Side-chain replacements in a minibinder against pseudouridine synthase

The target was a pseudouridine synthase from Thermoprotei, possibly a single domain of the enzyme. Its site combined strand and loop residues with a short helical stretch, presenting aliphatic and aromatic side chains among polar groups.

Target sequence: MKEKASIEDLVRIERIINYQYGHNLGTKLLEIGSGDIYLVKSATGRLRYMYFRDYLIAVFRASDFSVLFTIRGAQVLKELVAFPHLRVVVENKVSKFIAEGRNVFAKHVIIVDLDLRAGDEVIVVNQRDDLLAVGKLVLSPFEIFSFRRGIAVKVRRGVGVDEVSEDSR

Starting 84-residue minibinder: MRERLKKLLKAVMKLIAAYYKHLPKSGEEAREFKEELLELWLEIVEFLREGDATPEDIERLKKRYKEYVERFKKLKEEVEKEKQ

This is the structural model for those sequences.
């Protein structure tokens, strides 16, 4: 059952997101929506889901306490943090494949936020900064450039083909 | 050489970030500048990948970066004048 976040919950969520993502992302998110944040907790009180009003924007992963943004949450995130923060930028030509949920290969990455580390949750964008997907960075930025092989981002969810119909130009 | 290229790559990243902040969708000249910035970025990445840059290559890339900084300043001034 979704319940309105308490002040204590909001402070906790702010700190968790700021720690994981940096760039004051948690603080920025609460500045625009703290009164509209709703949570679902497990039977033991652990955070499971975060909603903005009726929209699911994040999932809390039990195994490592990671905050995993949904596509809708990532659309908000992208507006709150300036390029290049949290971004893996792919060639425009692969936009539809990534939007469909396919993994990002290192050879298709052209720009990456140099402060990212392997294991970080990232957003995948094209050369116009259009959101394509969310996922986990598997290779560090310089490994991506050095290897040019293998998966750079394990995509968790793509935005869908219709979200990128305008990027071919 | 590798550390000098990494430092230059970080500088070019800051210039690209400045483009996205001040010039996005500001017209044809700004879009052409973005493509040139991406070309500079990609050339540095290729040198990091291949490990074959010479000191002369690095100086050429630094000169190009400095030229692009000045071009960015001119484009930013032009956009700001159009808002008056």
């Amino acid at each position: 059952m979704k319940e309105k976040a308490s002040i204590e919950d909001l402070v906790r969520i702010e700190r968790i997101i700021n720690y994981q993502y940096g760039h004051n992302l948690g603080t920025k998110l609460l500045e625009i929506g703290s009164g509209d944040i709703y949570l679902v907790k497990s039977a033991t009180g652990r955070l499971r889901y975060m909603y903005f009003r009726d929209y699911l924007i994040a999932v809390f992963r039990a195994s490592d306490f990671s905050v995993l943004f949904t596509i809708r949450g990532a659309q908000v995130l992208k507006e709150l943090v300036a390029f290049p923060h949290l971004r893996v930028v792919v060639e425009n030509k692969v936009s539809k494949f990534i939007a469909e949920g396919r993994n990002v290969f290192a050879k298709h990455v052209i720009i990456v936020d140099l402060d990212l580390r392997a294991g970080d949750e990232v957003i995948v964008v094209n050369q116009r900064d259009d959101l394509l997907a969310v996922g986990k960075l598997v290779l560090s930025p310089f490994e991506i450039f050095s290897f040019r092989r293998g998966i750079a981002v394990k995509v968790r969810r793509g935005v869908g083909v219709d979200e990128v119909s305008e990027d071919s130009r | 050489m590798r550390e000098r290229l990494k430092k230059l790559l970080k500088a070019v990243m800051k210039l690209i970030a400045a483009y996205y902040k001040h010039l996005p969708k500001s017209g044809e000249e700004a879009r052409e500048f973005k493509e040139e910035l991406l070309e500079l970025w990609l050339e540095i990445v290729e040198f990091l990948r291949e490990g074959d840059a010479t000191p002369e290559d690095i100086e050429r890339l630094k000169k190009r970066y400095k030229e692009y900084v000045e071009r960015f300043k001119k484009l930013k001034e032009e956009v700001e004048k159009e808002k008056q």

All structures and binding changes came from computational modelling, and none was measured. Each mutant was built on the best design so far, called the baseline, and compared with it. Residues belong to the binder unless assigned to the target.

The first mutant combined Lys10Gln and Tyr20Phe in helix 1. Lys10 had grazed target Leu114, while Tyr20 lay against target Phe83 and Asp129 and hydrogen-bonded to the backbone of target Gln127. The pair was predicted to be deleterious. No reliable binding arrangement emerged, although removing the tyrosine hydroxyl may have contributed.

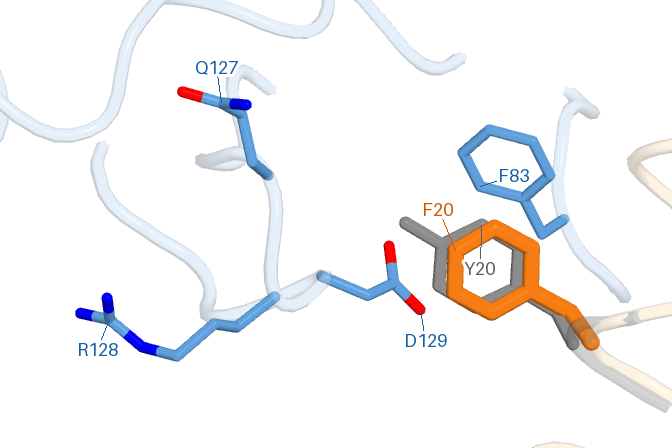
Tyr20Phe beside target Phe83, Gln127 and Asp129, with the old side chain gray, the new one orange and target residues blue. Here and below, any dashes link polar atoms that lie close in one sampled model; the text goes by what most predictions agree on, which may be fewer bonds.

In helix 2, Lys34Ser and Arg49Trp replaced a lysine bonded to the backbone of target Gln127 and an arginine resting against the like-charged target Arg148. The prediction was deleterious, and the binder's placement was uncertain. Any relief of charge repulsion apparently did not cover the cost.

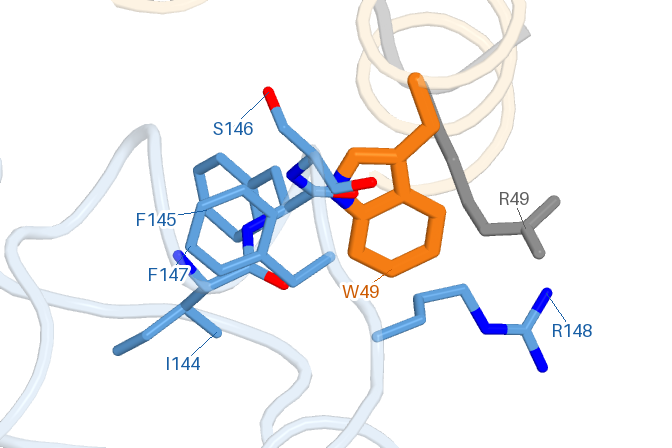
Arg49Trp overlaid on the baseline pose near target Phe145 and Arg148.

Ala17Val, Val45Ala, Glu46Asp and Leu48Lys came next. Ala17 had brushed target Phe83 and Pro84, Val45 sat against target Phe145, Glu46 had no lasting partner, and Leu48 just reached target Phe142. This set was predicted to be deleterious. The complex was poorly defined, perhaps because less nonpolar surface faced the target's helical phenylalanines.

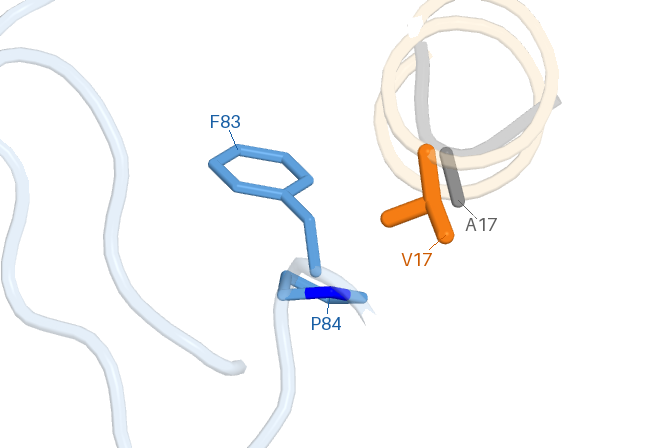
Ala17Val overlaid on the baseline pose near target Phe83 and Pro84.

Another mutant carried Lys6Met, Lys10Tyr, Met13Gly and Val45Ile. On the target, the original residues had met, respectively, Phe142, Leu114 (lightly), Pro84 with Ile111, and Phe145. The computed effect was deleterious, with no dependable pose. Glycine removes side-chain packing and tends to destabilize helices, but its share was not isolated.

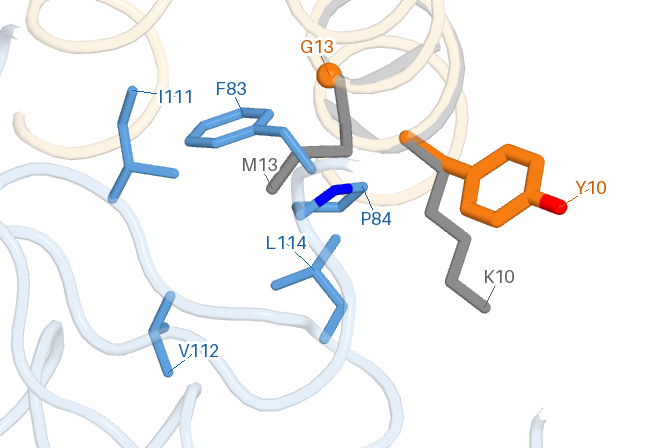
Met13Gly and Lys10Tyr overlaid on the baseline pose near target Pro84, Ile111 and Leu114.

Ala30Val, Glu35Lys and Glu46Arg in helix 2, with Ala53Val in a loop, altered residues lacking persistent target contacts. They were predicted to be deleterious together and left the placement unresolved. The contacts offered no explanation.

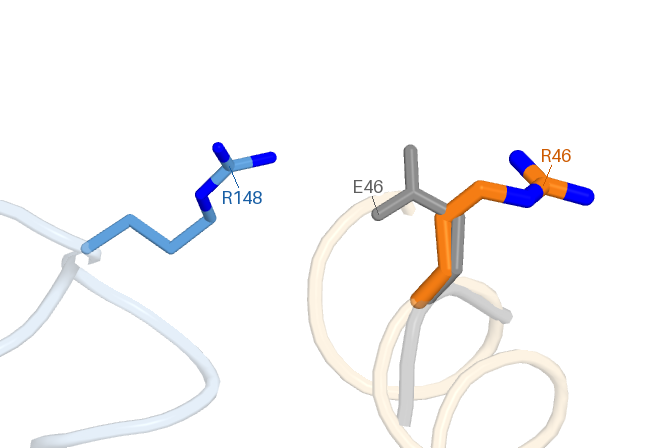
Glu46Arg overlaid on the baseline pose near target Arg148.

Leu42Asp and Val45Ala changed the residues covering target Ile110 and Phe145, respectively. Modelling rated the pair deleterious and gave no trustworthy complex. A carboxylate probably suited this nonpolar patch poorly, and alanine would cover less of it.

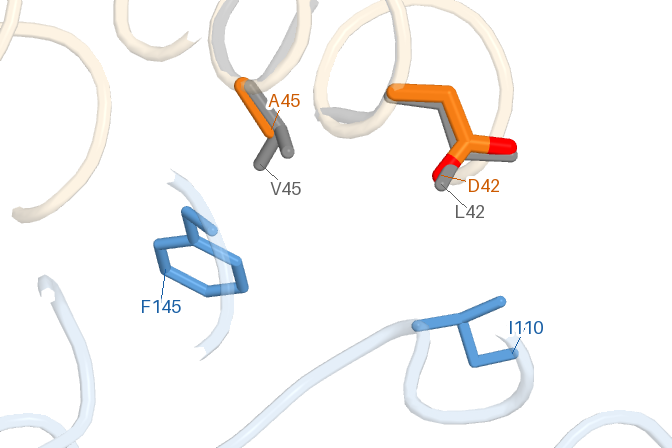
Leu42Asp and Val45Ala overlaid on the baseline pose near target Ile110 and Phe145.

Ala17Gly, Val45Asp, Leu48Tyr and Arg49Glu were then combined. Ala17 and Leu48 had made only glancing contacts, whereas Val45 and Arg49 leaned on target Phe145 and Arg148. The combination was predicted to be deleterious, and its interface was undetermined. Charge beside the target's aromatic ring was one possible cause among several.

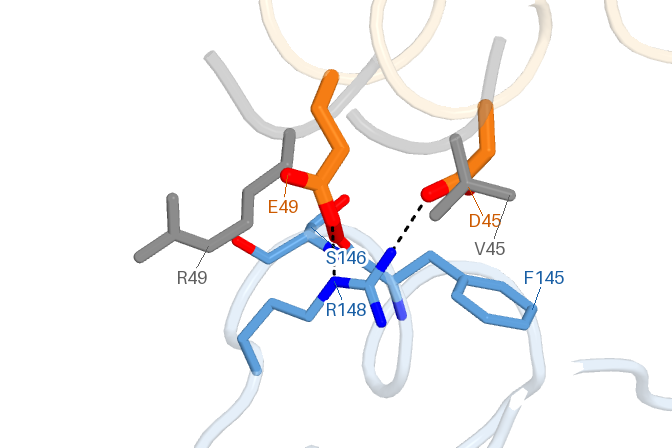
Arg49Glu and Val45Asp with target Phe145, Ser146 and Arg148.

Val45Lys and Leu48Ala replaced the valine on target Phe145 and the leucine at the edge of target Phe142. A deleterious effect was predicted, without a settled pose. Adding charge while trimming hydrocarbon plausibly worsened the match to both rings.

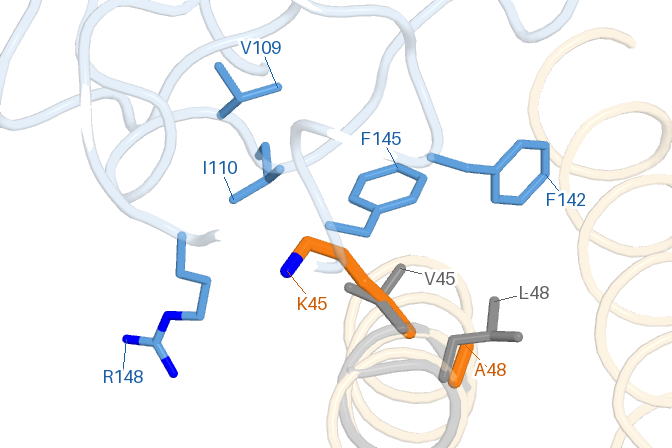
Val45Lys and Leu48Ala overlaid on the baseline pose near target Phe142 and Phe145.

Leu42Ile, Val45Pro, Leu48Lys and Arg49Met altered the face of helix 2 that ran along target Ile110, Phe145, Phe142 and Arg148. This mutant was predicted to be deleterious and could not be placed reliably. Proline, which interrupts backbone hydrogen bonding, may have distorted the helix.

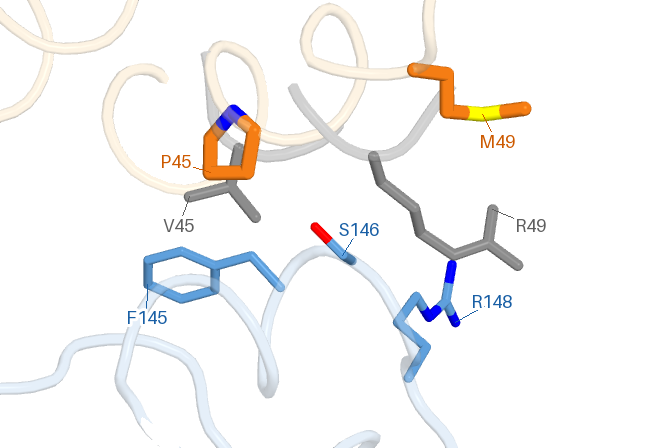
Arg49Met and Val45Pro overlaid on the baseline pose near target Phe145 and Arg148.

Leu48Tyr was tested alone, at the leucine that skimmed target Phe142. It was predicted to be beneficial and became the baseline. Tyr48 lay against both target Phe142 and Phe145, and Arg49 gained contact with target Ser146, although Leu9 lost target Leu114. The larger ring probably filled space that leucine could not, suggesting that the accompanying replacements had masked its value earlier.

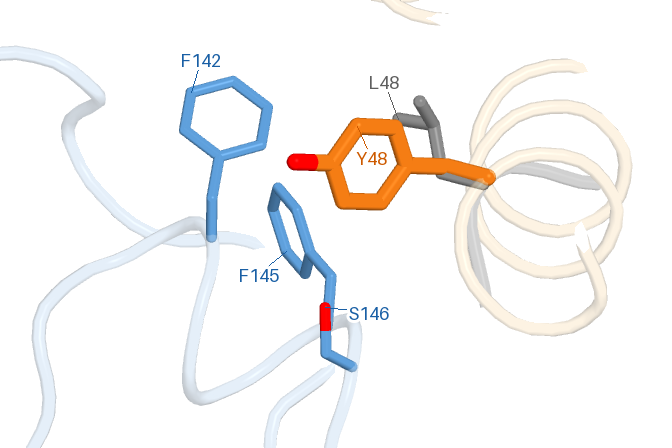
Leu48Tyr with target Phe142, Phe145 and Ser146.

Trp41Glu and Tyr48Ile changed that tyrosine and a tryptophan that hydrogen-bonded to the backbone of target Ile110 while contacting target Ile111, Leu114 and Phe145. The pair was predicted to be strongly deleterious. No credible arrangement remained, likely reflecting the loss of two aromatic side chains and the indole's hydrogen-bond donor.

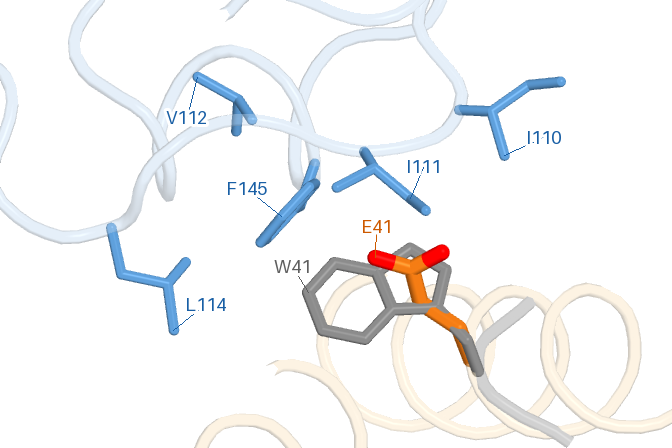
Trp41Glu overlaid on the baseline pose near target Ile110, Ile111, Leu114 and Phe145.

Ile16Tyr and Arg31Glu replaced an isoleucine lying on target Phe83 and Ile111 and an arginine with no regular partner. The modelled outcome was deleterious. Tyr16 kept those contacts and Glu31 stayed free, but Met13 shifted from target Ile111 to target Asp113, and Tyr20 and Lys34 lost their bonds to target Gln127. The bulkier ring may have displaced its neighbors.

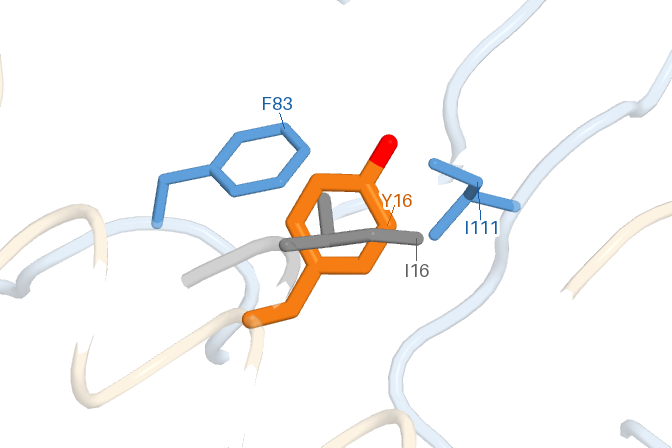
Ile16Tyr with target Phe83 and Ile111.

Tyr20Lys and Arg31Lys changed the same arginine and the tyrosine that touched target Phe83 and bonded to target Gln127. They were predicted to be deleterious. Lys20 still reached target Phe83 and Lys31 found no partner, but positions 20 and 34 lost their bonds to target Gln127, and Ile16 left target Ile111. Flexible lysine perhaps braced this edge less well than a ring.

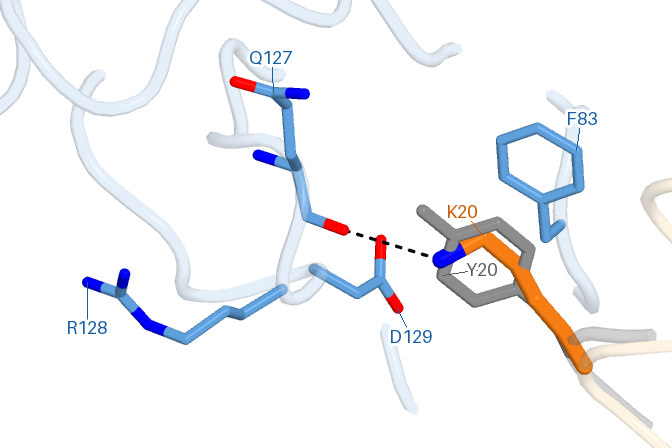
Tyr20Lys with target Phe83, Gln127 and Asp129.

Tyr48Thr replaced only the ring spanning target Phe142 and Phe145. The prediction was strongly deleterious, with no well-defined complex. Short, branched threonine presumably could not bridge the two phenylalanines.

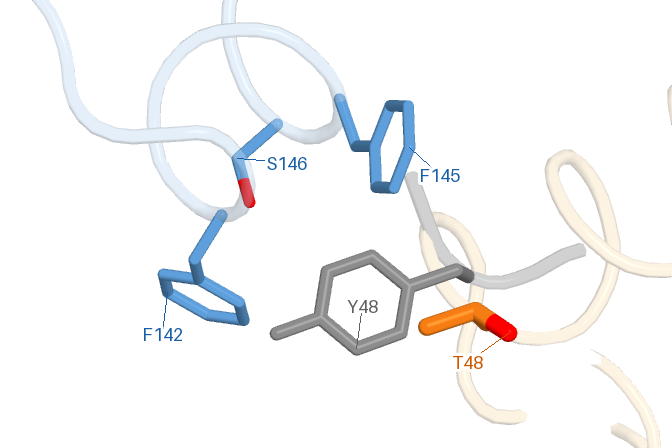
Tyr48Thr with target Phe142, Phe145 and Ser146.

Val45Gln, also made alone, changed the valine against target Phe145. It too was predicted to be strongly deleterious, leaving the pose uncertain. A longer, polar side chain probably fitted badly in a compact nonpolar space.

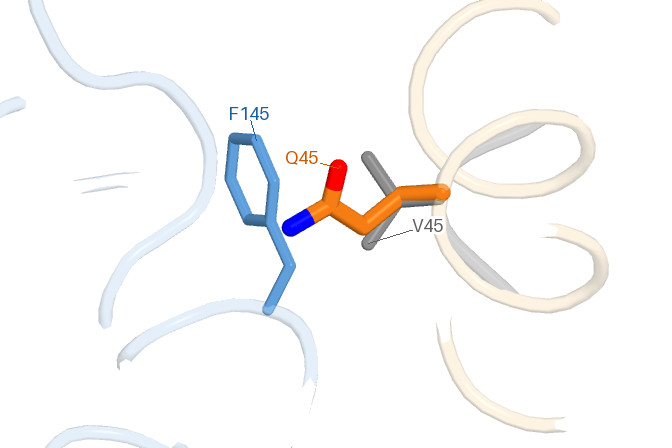
Val45Gln overlaid on the baseline pose near target Phe145.

Met13Gln and Leu42Tyr replaced the methionine on target Pro84 and Ile111 and the leucine on target Ile110. This pair was predicted to be strongly beneficial and joined Tyr48 in the baseline. Gln13 nestled against target Pro84, Asp113 and Leu114, hydrogen-bonding to the aspartate and the leucine's backbone, while Tyr42 met target Ile111. Leu9 exchanged target Phe145 for target Leu114, and Ala17 reached target His85. Ile16 lost target Ile111, and Tyr20 lost its bond to target Gln127. The amide probably satisfied polar groups that methionine could not, although neither replacement was tested alone.

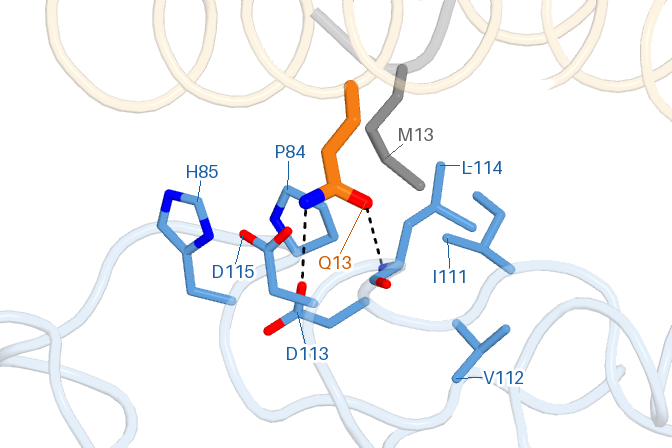
Met13Gln with target Pro84, Asp113 and Leu114.

Lys6Glu and Lys21Glu in helix 1 were combined with Glu67Lys and Phe72Tyr in helix 3. Only Lys6 had held a steady contact, with target Phe142. The set was predicted to be beneficial, and all four were retained. Glu6 kept that contact, Glu21 reached target Ala82, and the helix 3 positions stayed off the interface. Tyr42 added target Ile110, and Arg49 added target Phe145. Altered surface charge or helix packing may have helped, but no single replacement could be credited.

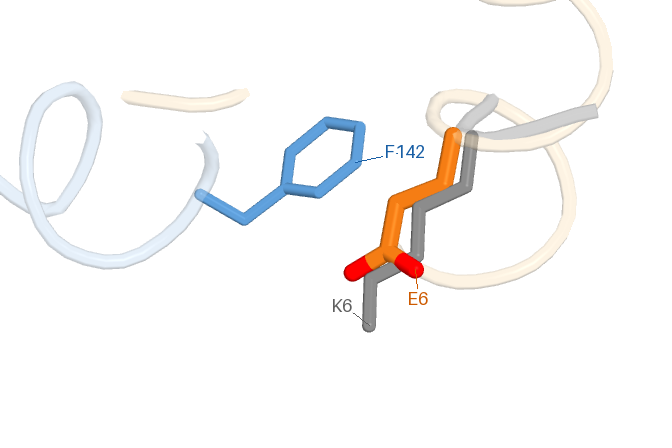
Lys6Glu with target Phe142.

The best design thus carried Lys6Glu, Met13Gln, Lys21Glu, Leu42Tyr, Leu48Tyr, Glu67Lys and Phe72Tyr. Its interface was modelled with confidence, and its predicted binding was far better than that of the starting design.

Final sequence: MRERLEKLLKAVQKLIAAYYEHLPKSGEEAREFKEELLELWYEIVEFYREGDATPEDIERLKKRYKKYVERYKKLKEEVEKEKQ

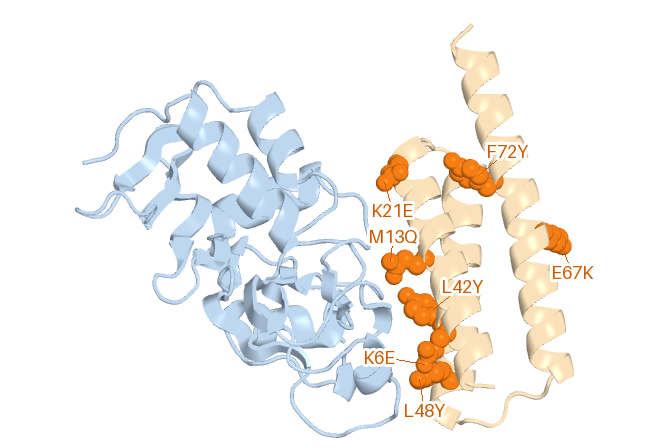
The final complex, with the target pale blue, the binder pale orange and side chains that differ from the start as orange spheres.

Overall, the predictions favored aromatic and compact nonpolar residues along helix 2. Trp41 covered target Ile111, Leu114 and Phe145 and bonded to the backbone of target Ile110, while Tyr42 lay over both isoleucines. Val45 and Tyr48 met target Phe145, with the tyrosine extending to target Phe142, and Arg49 bonded to the backbone of target Val109. On helix 1, the favored design placed a hydrogen-bonding amide at position 13 beside target Asp113 and Leu114, supported by Leu9 on target Leu114 and Phe142 and by Ile16 and Tyr20 on target Phe83. The predictions most clearly disfavored a short polar residue at 48 and a longer polar one at 45. Less directly, combined replacements argued against charge at 41, 42 or 45, glycine or proline within the contact helices, extra bulk at 16, and removal of Tyr20.